Engineer: The target is an ImmA/IrrE family metallo-endopeptidase from Rothia. The site mixes aromatic rings with loops rich in polar groups, so a binder has to cover the rings while making up for the water it strips from the loops.

The target sequence is MLFEHTFDLPVPIPPHIEIHPTHLTHAAAYTDGIKCIWIDRTLTRIEARCAITHELMHIARGDTCATSKRERRARRATALALLPRIPHGIKDMPLQTVADEHNVTPAVLTDRILIERGEL

The starting design, a 92-residue minibinder, is DDDDEIELEIEIDPDDSPEALAERARKAMEKKAKKLPSSQAEREGLIEDLVAIMENILAERDPDVKGVRVSFVIRKFGKGKYALFPTAEPLQ

Here is the predicted structure of the unmutated complex.
């Protein structure tokens, strides 16, 4: 199964990457920063798209430990990859409506807005 | 700040029950609790995720490997948000 096609990912999945559906409680996904992504099997398609993209950003930079700088960088890269241009109508429409139209979670849309404001 | 990050190291093997994995994770978390204060609900959710990852690592291991040392680097990024970076190496 190619997760790239199922979730309309903004980047290709390198062939060495292992995606492990599992039953997670606290978070949507985790990575070892090298090759593994553990992803909660109960996510919606949009949630999985955003979560996989986020973990791929960690893997791309070799993030094998947590820092707030590395997490901020991954959030920024994720939002830009999923929303290369700021969506129209943000001021005139509910956040959830705009997020749905662009196949992202509200959290990713919020991050993209913060980037535009120089706040992320 | 670097003081908000913890590392857990847990040795596991295929004979370990999920209960044993959870107990080891709980004890390791309790030893580090002051560095990463968390509610009981947040801690139990993290423990469930640690066990799920350890079980997956065991299931996916090279069958010639009898045991695995799993390291978890955990950092809190606000209320109820944690980054978790598991790594694994075979025991010799």
């Amino acid at each position: 199964m190619l997760f790239e096609h199922t979730f309309d990912l903004p980047v290709p999945i390198p062939p060495h990457i292992e995606i492990h559906p599992t039953h997670l409680t606290h978070a949507a996904a985790y990575t070892d920063g090298i090759k593994c992504i553990w992803i909660d099997r109960t996510l919606t398609r949009i949630e999985a798209r955003c979560a996989i993209t986020h973990e791929l950003m960690h893997i791309a930079r070799g993030d094998t430990c947590a820092t707030s700088k590395r997490e901020r960088r991954a959030r920024r890269a994720t939002a830009l990859a999923l929303l290369p241009r700021i969506p129209h109508g943000i001021k005139d429409m509910p956040l959830q409506t705009v997020a749905d139209e662009h196949n992202v979670t509200p959290a990713v849309l919020t991050d993209r807005i913060l980037i535009e404001r120089g706040e992320l | 700040d670097d003081d908000d990050e913890i590392e857990l190291e847990i040795e596991i093997d295929p004979d370990d029950s999920p209960e044993a994995l959870a107990e080891r994770a709980r004890k390791a978390m309790e030893k580090k609790a002051k560095k990463l204060p968390s509610s009981q609900a947040e801690r139990e959710g993290l423990i469930e995720d640690l066990v799920a990852i350890m079980e997956n690592i065991l299931a996916e291991r090279d069958p010639d490997v009898k045991g695995v040392r799993v390291s978890f680097v955990i950092r809190k990024f606000g209320k109820g948000k944690y980054a978790l970076f598991p790594t694994a190496e075979p025991l010799q």

Analyst: Its second helix lies along the target's His20, Tyr30, Trp38 and the loop around Thr25, while its strands reach the region around Ala66. All structures and binding outcomes here come from computational models, and none is measured.

Engineer: Is Leu46Ile enhancing, neutral or detrimental for affinity?

Analyst: Neutral, by prediction. In the binder's second helix, Leu46 only grazes the target's His26 and Tyr30, while isoleucine rests against His26. Elsewhere, binder Asp3 gains hydrogen bonds to target Ser68, and binder Gly80 loses its backbone bond to His26. One nonpolar isomer seems as good as the other, so the start remains the working design.

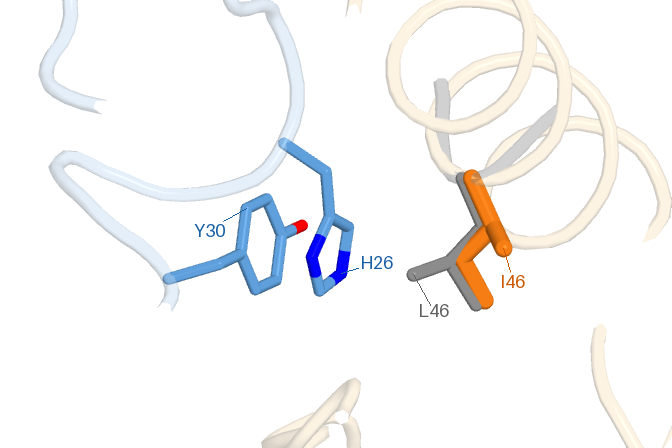
Leu46Ile beside the target's His26 and Tyr30, with the old side chain gray, the new one orange and target residues blue. Dashes in these pictures mark polar contacts in a single prediction; only those that persist from model to model count as bonds in the text.

Engineer: Does Arg75Lys in the binder cost us any binding?

Analyst: No, predicted binding holds. On the second strand, lysine lies against the target's Ala66 and Thr67 just as arginine does. Both are long and positively charged, and the guanidinium group appears dispensable. With nothing gained, Arg75 stays.

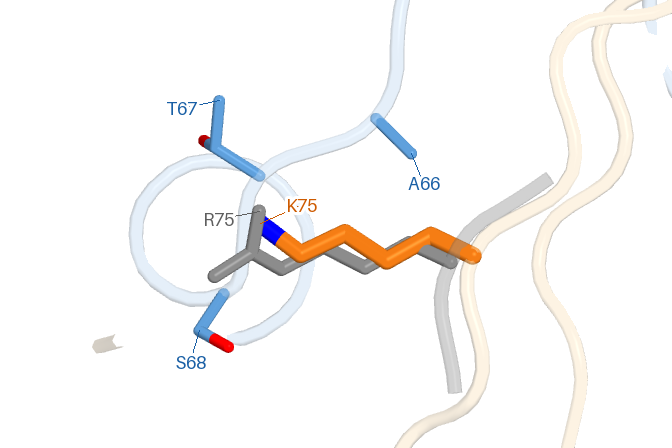
Arg75Lys near the target's Ala66, Thr67 and Ser68.

Engineer: If we swap in Arg75Glu, does the binder hold on any differently?

Analyst: Yes, its predicted hold is far weaker, and we reject it. The contact with the target's Ala66 and Thr67 gives way to no reliable placement at all. Negative charge may be unwelcome near target Glu71, though that is only an inference.

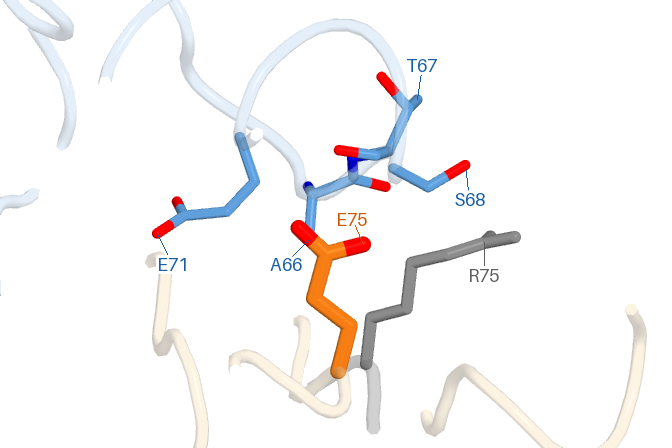
Arg75Glu laid onto the earlier design's pose, with the target's Ala66, Thr67, Ser68 and Glu71.

Engineer: How does Arg75Val compare with the working design in affinity?

Analyst: The predictions match closely, so we keep arginine. Valine touches target Ala66 but no longer Thr67. Binder Asp3 picks up a hydrogen bond to target Ser68, and the bond from binder Gly80 to target His26 goes. Position 75 apparently needs neither length nor positive charge.

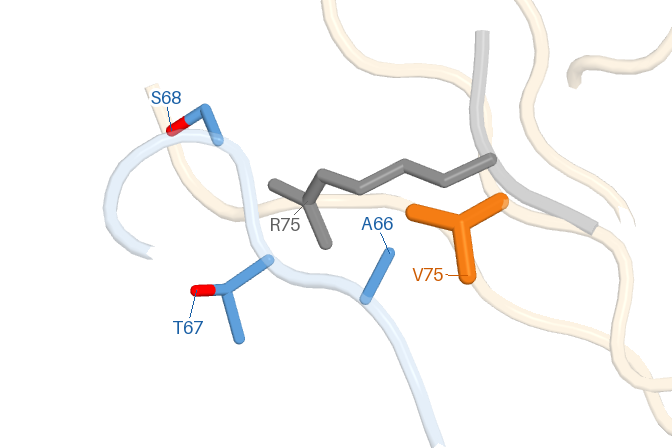
Arg75Val near the target's Ala66, Thr67 and Ser68.

Engineer: Is Asp49Asn an improvement in binding?

Analyst: No, it is a large predicted regression, and we discard it. From the second helix, Asp49 hydrogen-bonds to the target's backbone at Thr25, His26 and Ala27, and to Tyr30, while also touching Leu24. With asparagine, no dependable complex emerges. A carboxylate accepts hydrogen bonds through both oxygens, so replacing one with a donor, and losing the charge, probably spoils the match to the loop's NH groups.

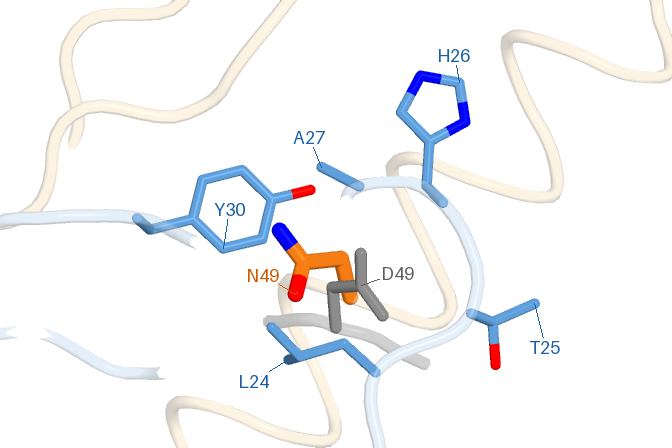
Asp49Asn laid onto the earlier design's pose, with the target's Leu24, Thr25, His26, Ala27 and Tyr30.

Engineer: How would you classify the effect of Asn56Glu?

Analyst: Strongly detrimental in the model, so it is dropped. Asn56, further along that helix, touches the target's His20 and Trp38 and hydrogen-bonds to Trp38. Glutamate still touches Trp38, meets Thr22 and forms a salt bridge with target Arg41, but gives up both the hydrogen bond and His20. An exposed salt bridge competes with water and may be poor compensation.

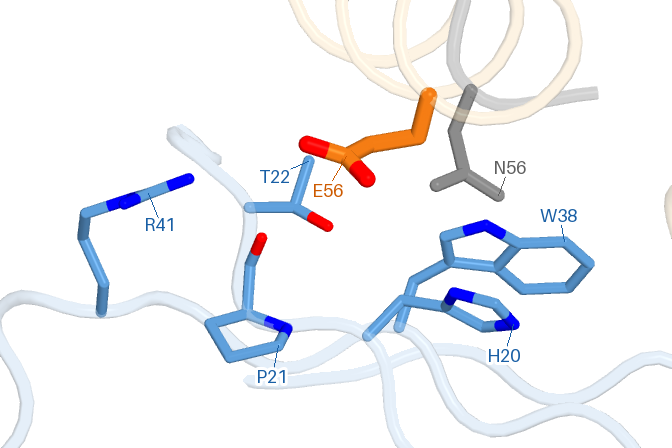
Asn56Glu among the target's His20, Pro21, Thr22, Trp38 and Arg41.

Engineer: Do we give up any binding with Asp49Tyr?

Analyst: Yes, a great deal by prediction, and Asp49 stays. Aspartate's hydrogen bonds to the target's loop and Tyr30 are replaced by an arrangement too uncertain to interpret. A bulky ring is unlikely to fit there and cannot imitate a carboxylate. Together with asparagine, this suggests that the loop wants a compact, charged acceptor.

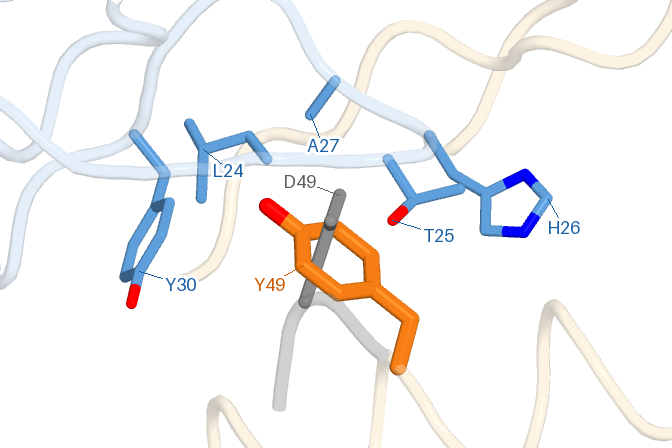
Asp49Tyr with the target's Leu24, Thr25, His26, Ala27 and Tyr30.

Engineer: Does Leu46Asn change the binder's grip?

Analyst: Yes, the modelled grip weakens, so we keep leucine. Its light contact with the target's His26 and Tyr30 becomes a hydrogen bond to His26. Binder Asp49 also gains a bond to target Thr25, while binder Gly80 loses its bond to His26. Isoleucine loses that one harmlessly, so the likelier cause is a polar amide in a place that suits hydrocarbon.

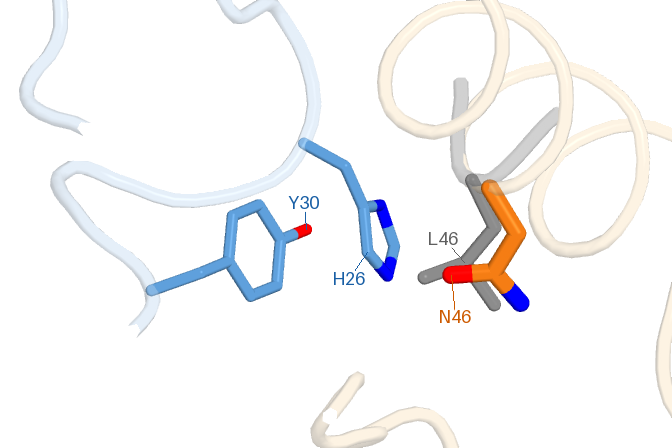
Leu46Asn beside the target's His26 and Tyr30.

Engineer: Where does Glu60Tyr stand against the working design?

Analyst: About level in predicted affinity, and it is not adopted. Both side chains lean on the target's His20 from the far end of the second helix. Trading an acid for an aromatic ring adds no new partner, which suggests a tolerant edge position.

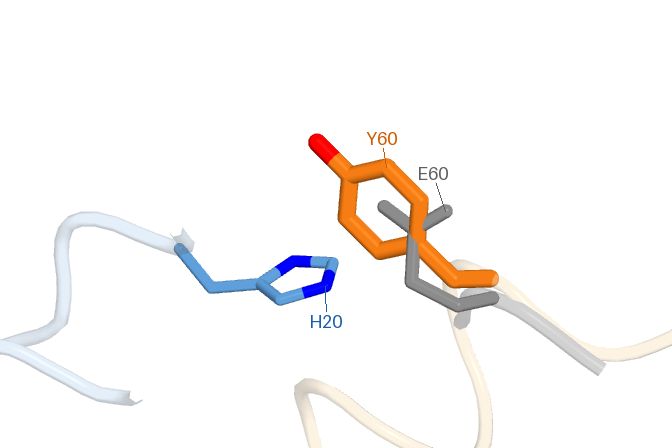
Glu60Tyr beside the target's His20.

Engineer: Does Leu84Phe improve binding?

Analyst: No, computed binding falls sharply, and leucine stays. Leu84, on the third strand, sits against target Tyr30, whereas phenylalanine meets Ala27 instead. Other contacts shift too: binder Glu48 loses its hydrogen bond to target Thr25, while binder Asn56 gains one to Tyr30 and binder Glu5 pairs with the target's Arg75. The larger, rigid ring probably cannot fill leucine's space without disturbing the fit.

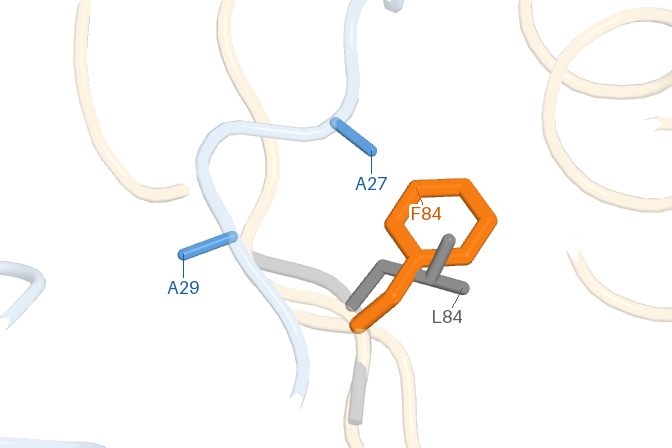
Leu84Phe near the target's Ala27 and Ala29, with the old binder laid onto the new pose.

Engineer: Would you call Leu46Gln enhancing, neutral or detrimental?

Analyst: Detrimental, with a large predicted loss, so we set it aside. Leucine brushes the target's His26 and Tyr30, and glutamine only His26. So small a contact change does not explain the result. Since both amides do badly and isoleucine does not, position 46 may be supporting the binder's own hydrophobic packing.

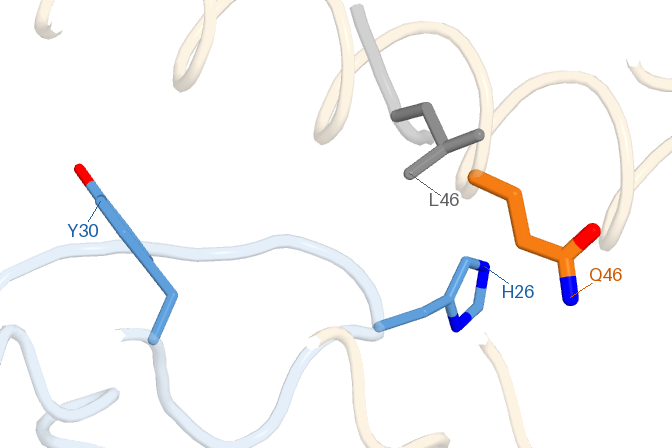
Leu46Gln beside the target's His26 and Tyr30.

Engineer: Is there a binding cost to Ile53Ala?

Analyst: Yes, a heavy one in the predictions, and Ile53 stays. From the middle of the second helix, isoleucine spans the target's Tyr30 and Trp38, while alanine reaches only Tyr30. New contacts elsewhere, including a hydrogen bond from binder Asn56 to Tyr30, do not rescue it. Shrinking the side chain probably leaves aromatic surface poorly covered.

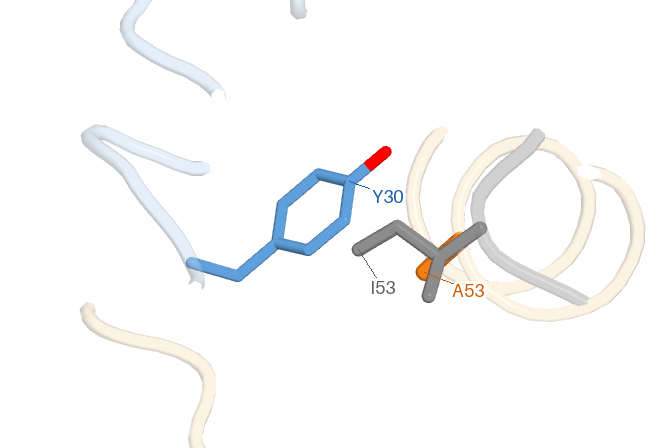
Ile53Ala beside the target's Tyr30, with the old binder laid onto the new pose.

Engineer: With Arg75Trp, does the binder hold on any differently?

Analyst: Not really; the predicted hold is as before, and we keep arginine. Tryptophan retains the target's Ala66 and Thr67 and extends to Ser68 and Glu71. Covering more of this mostly polar surface seems to earn little. Of the replacements here, only the acid is penalized.

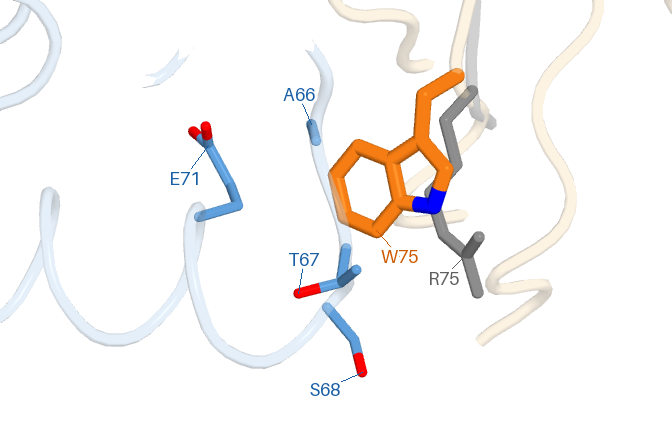
Arg75Trp with the target's Ala66, Thr67, Ser68 and Glu71.

Engineer: How does Lys79Asp compare with the working design?

Analyst: It outperforms it in predicted affinity. Lys79, in a binder loop, has no lasting contact with the target, whereas aspartate forms a salt bridge with the target's Arg75. Neighbouring binder Gly80 loses its backbone bond to target His26. Reversing the charge plausibly turns repulsion into attraction, and this variant becomes the working design.

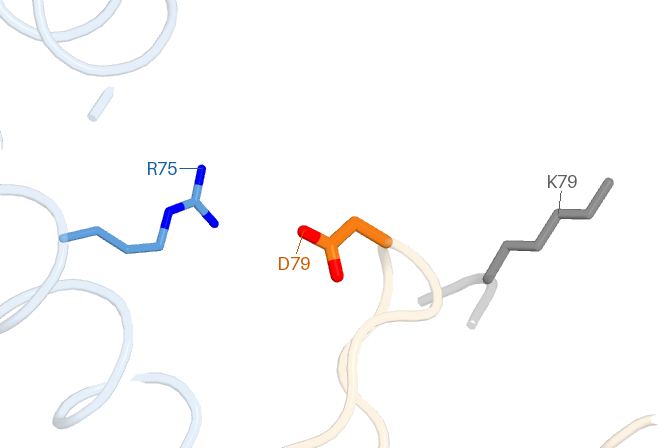
Lys79Asp with the target's Arg75, with the old binder laid onto the new pose.

Engineer: On that background, is Asn56Thr an improvement?

Analyst: No, it is a predicted regression, so Asn56 stays. Threonine keeps contact with the target's His20 and Trp38 but lacks the hydrogen bond to Trp38. Glutamate loses the same bond, which suggests that asparagine's reach and geometry matter here.

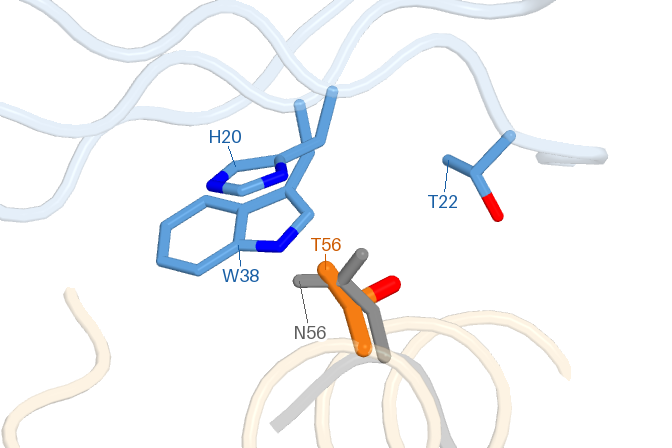
Asn56Thr with the target's His20, Thr22 and Trp38.

Engineer: How do you classify Glu48Asn?

Analyst: Enhancing, by prediction. In the working design, Glu48 on the second helix hydrogen-bonds to target Thr25. Asparagine keeps that bond, nestles against Thr25 and adds a bond to the backbone of target His23. An amide can donate as well as accept, which probably lets it engage a backbone carbonyl that glutamate cannot. The mutation joins Lys79Asp in the working design.

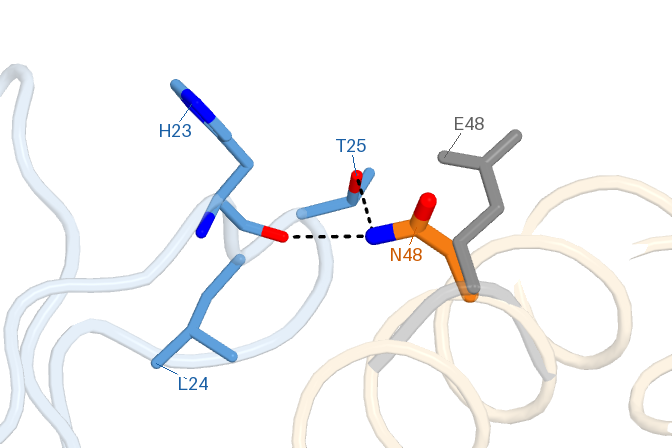
Glu48Asn with the target's His23, Leu24 and Thr25.

Engineer: Does Ala22Leu cost anything in binding?

Analyst: No, computed binding holds. Neither side chain makes a consistent target contact from this spot in the first helix. Binder Phe77 gains contact with target Ala66, and binder Phe85 loses the target's His58 and Asp63, with no evident net effect. Ala22 stays.

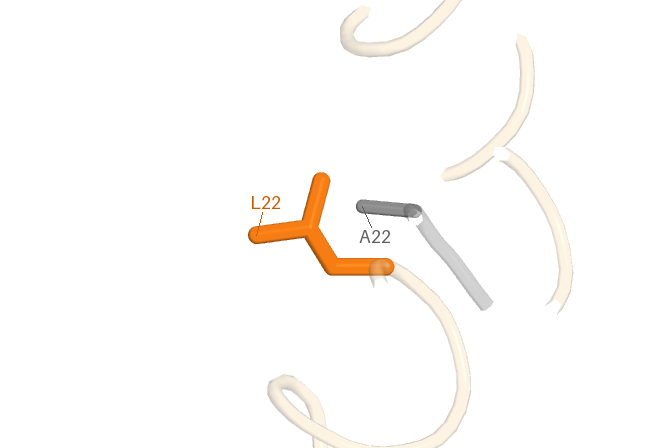
Ala22Leu, with no target residue close enough to be drawn.

Engineer: Which design comes out best overall?

Analyst: The one carrying Glu48Asn/Lys79Asp. It is predicted to bind far better than the start, with a confidently modelled interface. The Asp79 salt bridge is not among the final model's steady contacts, so that explanation remains tentative.

Its sequence is DDDDEIELEIEIDPDDSPEALAERARKAMEKKAKKLPSSQAEREGLINDLVAIMENILAERDPDVKGVRVSFVIRKFGDGKYALFPTAEPLQ

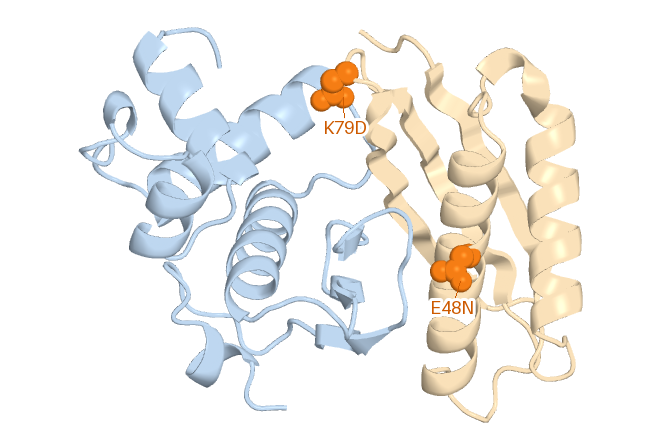
The whole final complex, with the target pale blue, the binder pale orange and the side chains changed by Glu48Asn/Lys79Asp as orange spheres.

Engineer: What does this target want from a binder?

Analyst: The predictions favor precise polar contacts beside a well-fitted hydrophobic patch. On the binder, that means aspartate at 49 for the backbone of the target's Thr25 to Ala27, asparagine at 48 for target His23 and Thr25, and asparagine at 56 for target Trp38. Binder Ile53 and Leu84 supply aliphatic cover for target Tyr30, with Ile53 also reaching Trp38. Position 46 does best nonpolar, and 79 prefers aspartate to lysine.

The binder's Ile57, Phe77, Tyr82, Phe85 and Pro86 also line the modelled interface, but no variant tests them. Binder positions 22, 60 and 75 look tolerant, with little gained from added bulk. The predictions argue against replacing Asp49 or Asn56, shrinking Ile53, putting a ring at 84, an amide at 46 or an acid at 75, and against assuming that a new salt bridge or hydrogen bond will repay the contacts it displaces.